# Recognition of 7,8-dihydroneopterin aldolase by a helical minibinder

This site on 7,8-dihydroneopterin aldolase from Bacteroidota posed a problem of mixed chemistry. Aromatic and aliphatic side chains lay near a pair of glutamates and a proline-rich loop. A binder had to cover the nonpolar surface while compensating any polar groups from which it displaced water.

Target sequence: MVIELNNLRFYSFHGCLEEESVIGGHYTVDVKIFTDLDKQKIKDELSETVDYCDIFEAVKKEMAIRSKLIEHAAQRIAGSLLSINEKITDVEVCVTKISPPMNGDVGSVSVRLRASRSV

Starting binder, 69 residues: NREERARRLARRIEALIRELRRQGHPGFSAKLEKNFREFIEYARENINDETLEAMEQAIELLRRYLAQR

Predicted complex (target, then binder):
């Protein structure tokens, strides 16, 4: 079973440029939470799933911590998500920087990674 | 108070942006102006010591652009 949170919006201060660290910018995050919940029938109870609010708060916390590289921010988000609930087996994280301050008419830049729980 | 200080700093940032745009400064692009304006909106919604300091740093950055003619 996959739980998706799409288009999570943040104002964050990631990036290598001095301007980026001072004035920040708009970001979106997309996450896929992979679970084995559908291996057995689940009951209609919150304890049977991974709470969307816990997923959002983990992403929010990590996006509030500045990284020079959005790759590094994505790695922190993935590690945090794997730790919030033992039902999570894998995560996919996509961090998008909107209107990056670069030469050229680039609408956004995204980094996508997948991470698995260590064995 | 912090709200009054934030309003003063926002007006100074906007004045510097207008001056850079009026001069047509080659290092101050429309995209960079948009990013500074988005920062002002964020700062108005998130008034605290950290954002007030960031607004002062933003003024310093804009002044450096004006000085680089």
């Amino acid at each position: 079973m996959v739980i998706e949170l799409n288009n999570l919006r943040f104002y964050s201060f990631h990036g290598c440029l001095e301007e980026e660290s001072v004035i920040g910018g708009h970001y979106t995050v997309d996450v896929k939470i992979f679970t084995d919940l559908d291996k057995q029938k689940i009951k209609d109870e919150l304890s049977e799933t991974v709470d969307y609010c816990d997923i959002f708060e983990a992403v929010k916390k990590e996006m509030a911590i500045r990284s020079k590289l959005i790759e590094h921010a994505a790695q922190r988000i993935a590690g945090s998500l794997l730790s919030i609930n033992e039902k999570i087996t894998d995560v996919e994280v996509c961090v998008t920087k909107i209107s990056p301050p670069m030469n050229g008419d680039v609408g956004s830049v995204s980094v996508r990674l997948r991470a698995s729980r260590s064995v | 108070n912090r709200e009054e200080r934030a309003r003063r700093l926002a007006r100074r940032i906007e004045a510097l942006i207008r001056e850079l745009r009026r001069q047509g400064h080659p290092g101050f692009s429309a995209k960079l102006e948009k990013n500074f304006r988005e920062f002002i909106e964020y700062a108005r919604e998130n008034i605290n010591d950290e954002t007030l300091e960031a607004m002062e740093q933003a003024i310093e950055l804009l002044r450096r652009y004006l000085a680089q003619r």

All structures and binding effects described here were predicted by computation, not measured in a laboratory.

On the binder's second helix, Lys31 hydrogen-bonded to the target backbone at Pro100 and Val106. Phe36 and Phe39 rested on target Ile23, Glu38 on His26, and Tyr42 on Tyr11 and Phe13. On its third helix, Gln57 met target Val22, Leu61 covered Glu18, Glu19 and Val22, Arg64 formed a salt bridge with Glu18, and Tyr65 hydrogen-bonded to Glu19. Each mutant was made from and compared with the reference, the best design up to that point.

## Q57E and R64N

The Q57E and R64N substitutions were together predicted to be neutral for affinity. Binder Glu57 still lay against target Val22, but Asn64 gave up the salt bridge to Glu18, and binder Lys31 lost its bond to Pro100. The ion pair thus seemed dispensable, perhaps because water competed for its charges. The starting design remained the reference.

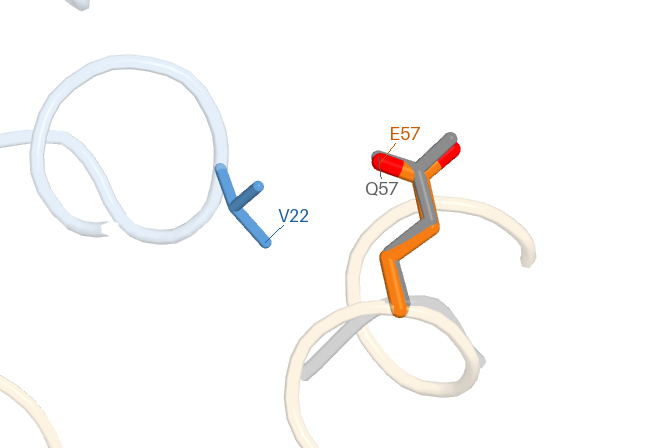
Q57E beside target Val22, with the old side chain in gray, the new one in orange and the target in blue. In every panel, a dashed line is a polar contact in that particular model; the text goes by what most predictions agree on, which may be fewer bonds.

## K34M

With K34M applied, modelled binding persisted essentially unchanged. Lysine and methionine at this second-helix position both only grazed target Ser99. Binder Lys31 again lost its bond to Pro100 without evident cost, and the substitution was not kept.

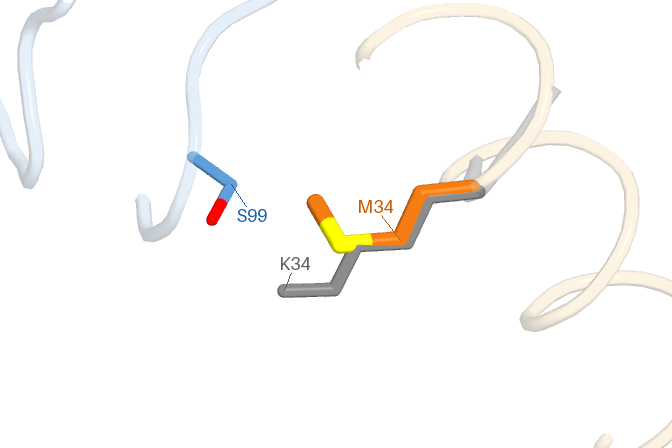
K34M beside target Ser99.

## E38N and F39L

When E38N and F39L were put into the binder, predicted affinity fell sharply. Asn38 stayed on target His26, while Leu39 retained Ile23, packed against Tyr11 and bonded to it through its own backbone. Elsewhere, target Phe13 exchanged binder Tyr42 for Ala54, Val22 lost Gln57, and Glu18 lost Leu61. Removing the phenyl ring may have reseated the helices, although neither substitution was tested alone.

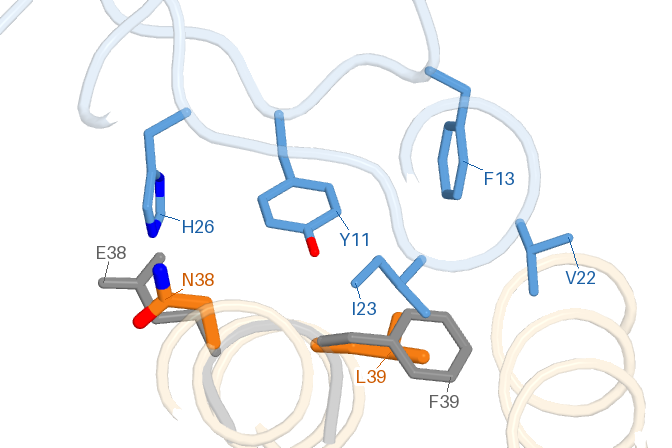
F39L and E38N with target Tyr11, Phe13, Val22, Ile23 and His26.

## E38W and L61Y

The E38W and L61Y substitutions greatly reduced computed affinity. Trp38 reached target Ser99 as well as His26, whereas Tyr61 kept Glu18 and Glu19 but left Val22. Binder Gln57 also parted from Val22, and Tyr65 lost its bond to Glu19. The added bulk plausibly displaced the third helix.

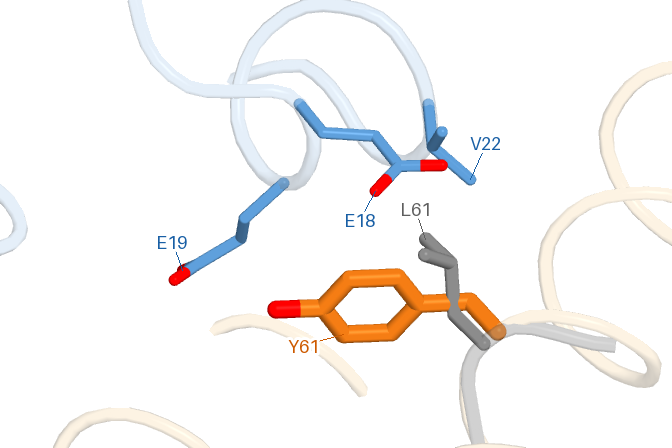
L61Y with target Glu18, Glu19 and Val22.

## Y42E and A58I

Once Y42E and A58I were applied, binding was expected to weaken severely. Tyr42 had lain against target Tyr11 and Phe13, and Ala58, on the third helix, had brushed Val22 and Ile23. The mutant could not be placed reliably, so its contacts were unknown. Either a carboxylate facing aromatic rings or crowding by isoleucine could have been responsible.

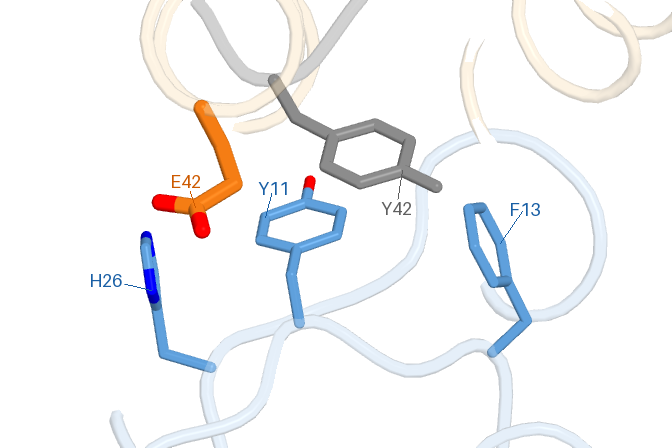
Y42E with target Tyr11, Phe13 and His26.

## F36K and F39L

With F36K and F39L in the binder, predicted affinity dropped steeply, and no dependable bound arrangement emerged. Both phenylalanines had covered target Ile23, and a charged lysine and a smaller leucine probably made a poor enclosure for that hydrocarbon side chain.

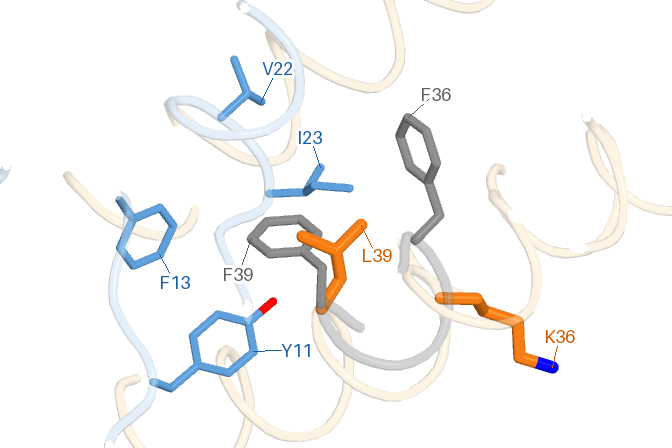
F39L and F36K, laid onto the earlier design's pose, with target Tyr11, Phe13, Val22 and Ile23.

## N35I and Y65L

The N35I and Y65L substitutions caused a large loss of modelled affinity. Asn35 had lightly touched target Ile23, Ser99 and Pro101, and Tyr65 had bonded to Glu19. Neither new side chain could form hydrogen bonds, but the mutant's position was too uncertain for contacts to explain the loss.

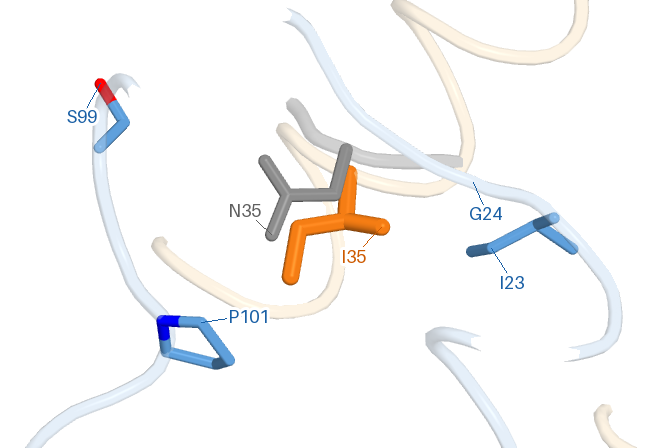
N35I with target Ile23, Gly24, Ser99 and Pro101.

## R64F

When R64F was applied, binding was predicted to weaken. The salt bridge to target Glu18 disappeared, and Phe64 found no lasting partner. Because the Asn64 mutant had tolerated losing that bridge, the penalty may have come from leaving a hydrophobic ring exposed near an acidic surface.

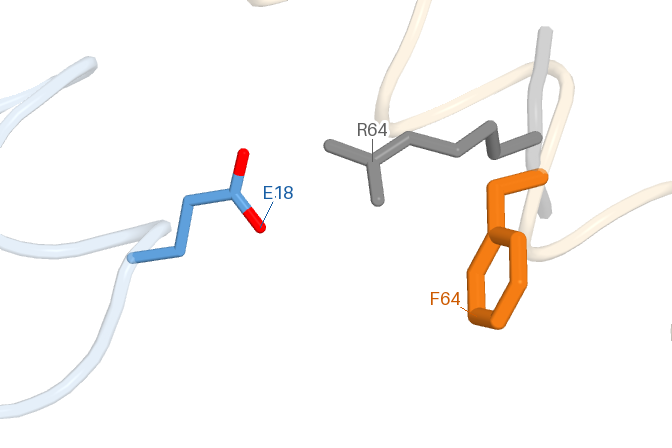
R64F beside target Glu18.

## K31Y and Q57N

When K31Y and Q57N were introduced, computed affinity held. Tyr31 traded lysine's bonds to target Pro100 and Val106 for a bond to the Asp105 backbone, lying along Asn103, Gly104 and Asp105. The shorter Asn57 scarcely reached Val22, while binder Phe36 gained contact with Glu19. Gains and losses may have cancelled, and the starting design stayed the reference.

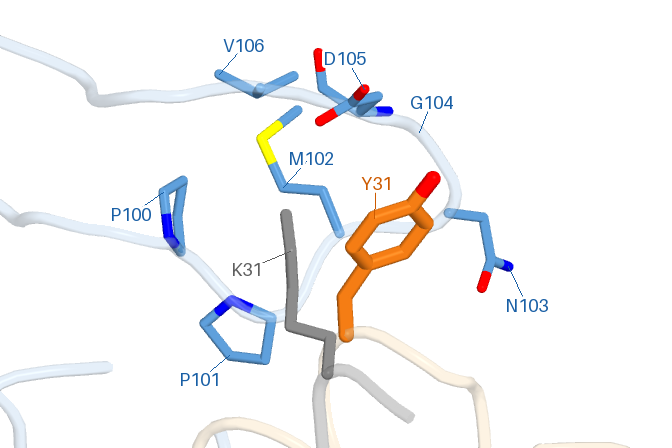
K31Y with the target loop from Pro100 to Val106.

## Y42A and R64F

The Y42A and R64F substitutions strongly reduced predicted affinity and left no trustworthy model of the complex. They removed both the ring that had met target Tyr11 and Phe13 and the charge paired with Glu18. R64F alone had been less damaging, which suggested an important role for binder Tyr42.

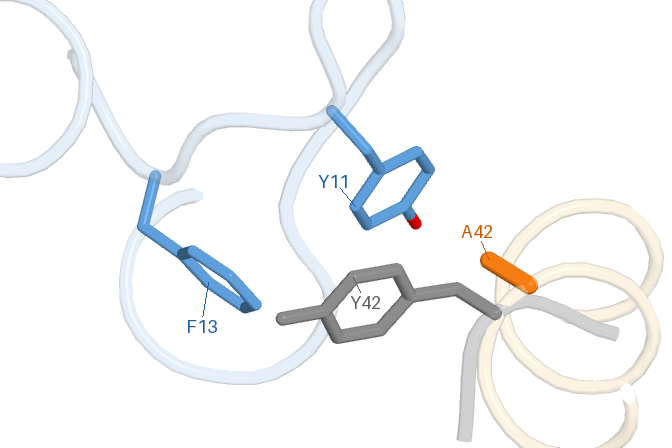
Y42A with target Tyr11 and Phe13.

## K31Q and E38D

With K31Q and E38D applied, binding was expected to strengthen. Gln31 bonded to the target backbone at Gly104 instead of Pro100 and Val106, and Asp38 remained on His26. Binder Lys34 now leaned on Ser99, Tyr65 packed against Glu19, and the Phe39 backbone bonded to Tyr11. The shorter side chains may have allowed a closer fit, though their contributions could not be separated. This mutant became the reference.

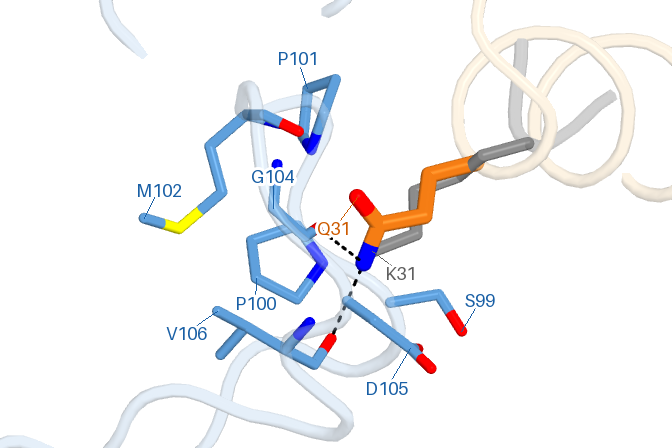
K31Q with target loop residues including Pro100, Gly104 and Val106.

## N35Q

When N35Q was put into the new reference, modelled affinity fell. Asn35 had by now formed a hydrogen bond to the target's Ser99 backbone. Gln35 preserved it and added contact with Pro101, so the contacts alone did not explain the decline. The extra methylene may have been awkward to accommodate, and asparagine was retained.

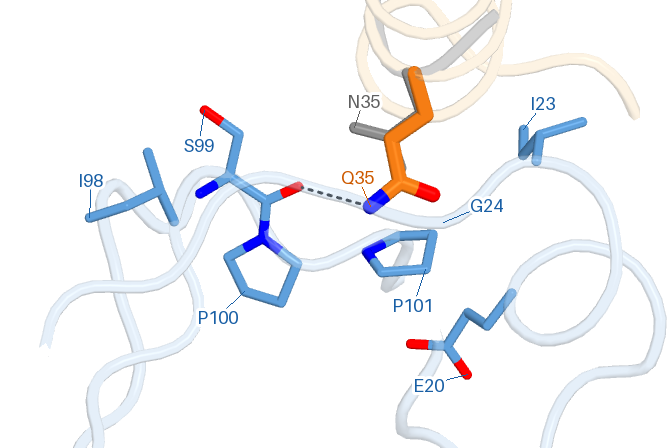
N35Q with nearby target residues including Ile23, Ser99 and Pro101.

## Q31N

The Q31N substitution enhanced predicted affinity. In place of glutamine's bond to target Gly104, Asn31 bonded to the backbone of Pro100 and Val106 and nestled against Ser99 and Pro100, although binder Lys34 lost its packing on Ser99. The original lysine had reached the same backbone partners, but a short amide, able both to donate and to accept hydrogen bonds, probably did so with less loss of freedom. This mutant, still carrying Asp38, became the reference.

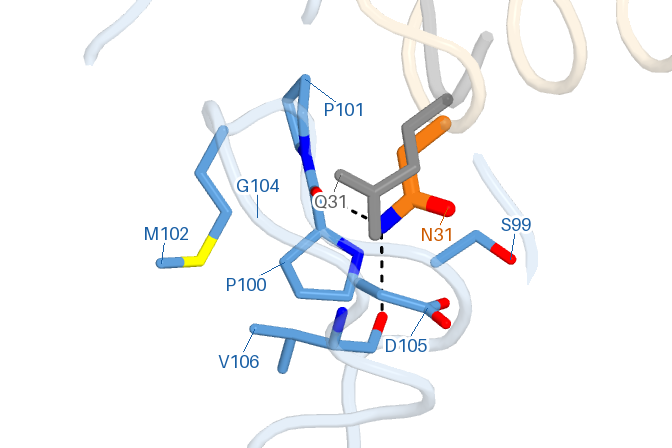
Q31N with target loop residues including Ser99, Pro100, Gly104 and Val106.

## Q57E

When Q57E was applied alone, computed binding stayed about the same. Glu57 only skimmed target Val22, where glutamine had packed, suggesting that this contact contributed little. The reference kept Gln57.

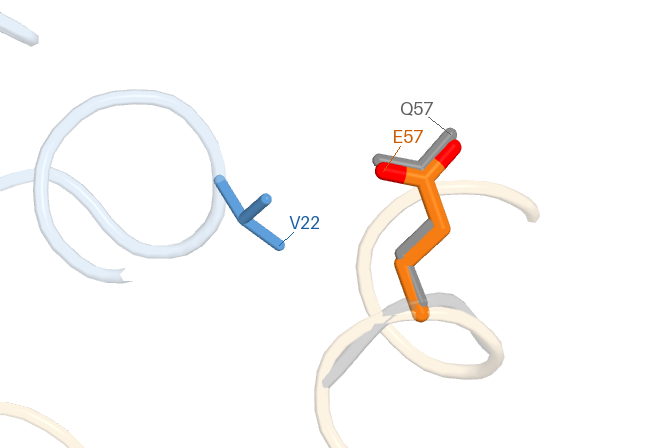
Q57E beside target Val22.

## Q57Y

With Q57Y in the binder, predicted affinity held steady. Tyr57 maintained contact with target Val22 and both packed against and hydrogen-bonded to Glu18. The cost of taking water from the carboxylate may have offset the new bond, and the substitution was not carried forward.

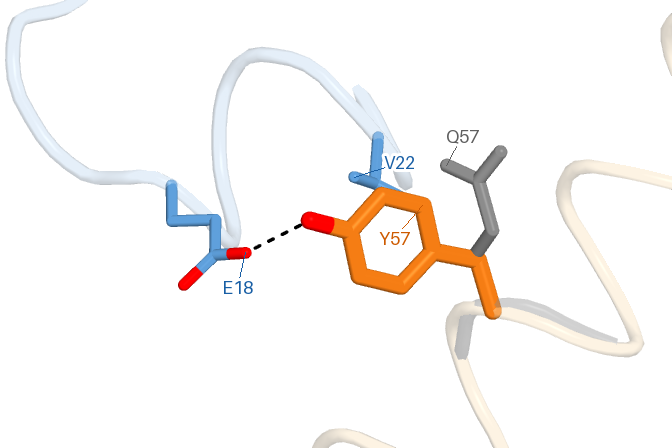
Q57Y with target Glu18 and Val22.

## F39W

The F39W substitution greatly reduced modelled affinity. Trp39 contacted target Tyr11 and Ile23, but the hydrogen bond from the binder backbone to Tyr11 was lost. Since the starting design had also lacked that bond, a poor fit of the larger indole probably contributed. Phe39 was retained.

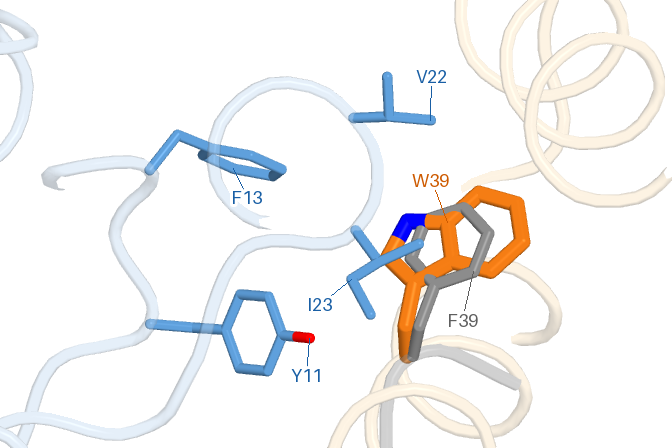
F39W with target Tyr11, Phe13, Val22 and Ile23.

## D49A

With D49A applied, binding was expected to persist unchanged. Neither aspartate nor alanine at this third-helix position made sustained contact with the target, and the reference stood.

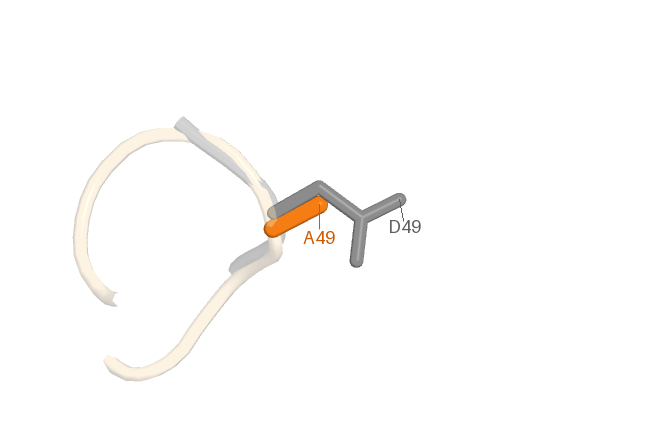
D49A, with no target residue close enough to be drawn.

## The resulting design and the site's preferences

The best design was the Q31N mutant, which differed from the start by K31N and E38D and was predicted to bind far better.

Final sequence: NREERARRLARRIEALIRELRRQGHPGFSANLEKNFRDFIEYARENINDETLEAMEQAIELLRRYLAQR

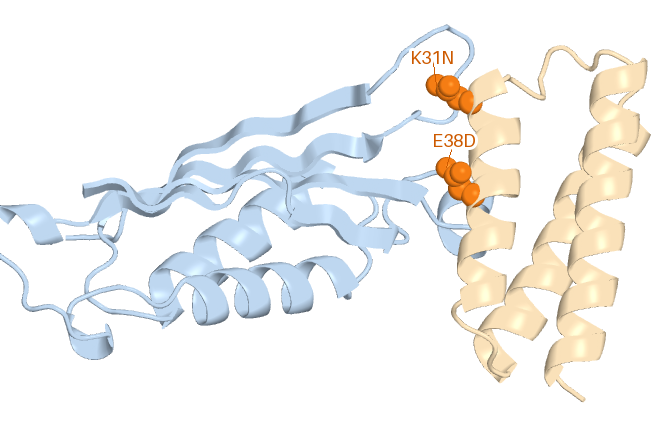
The final complex, with the target in pale blue, the binder in pale orange and the side chains changed by K31N and E38D as orange spheres.

The predictions favored a nonpolar center, with binder Phe36 and Phe39 on target Ile23, Tyr42 on Tyr11 and Phe13, and Leu61 across Glu18, Glu19 and Val22. Toward the target's loop they favored short amides that bonded to the backbone, and asparagine surpassed glutamine at both binder positions 31 and 35. Binder Asp38 against His26 and Tyr65 bonded to Glu19 completed the arrangement, though the evidence for these, as for positions 36, 42 and 61, came only from paired substitutions.

Binder positions 34, 49 and 57 tolerated the changes tried, and position 64 appeared to accept a neutral polar residue. The predictions argued directly against tryptophan at 39, glutamine at 35 and phenylalanine at 64. With less certainty, they also disfavored removing the rings at 36, 39 and 42, adding bulk at 38 and 61, and replacing the hydrogen-bonding side chains at 35 and 65 with aliphatic ones.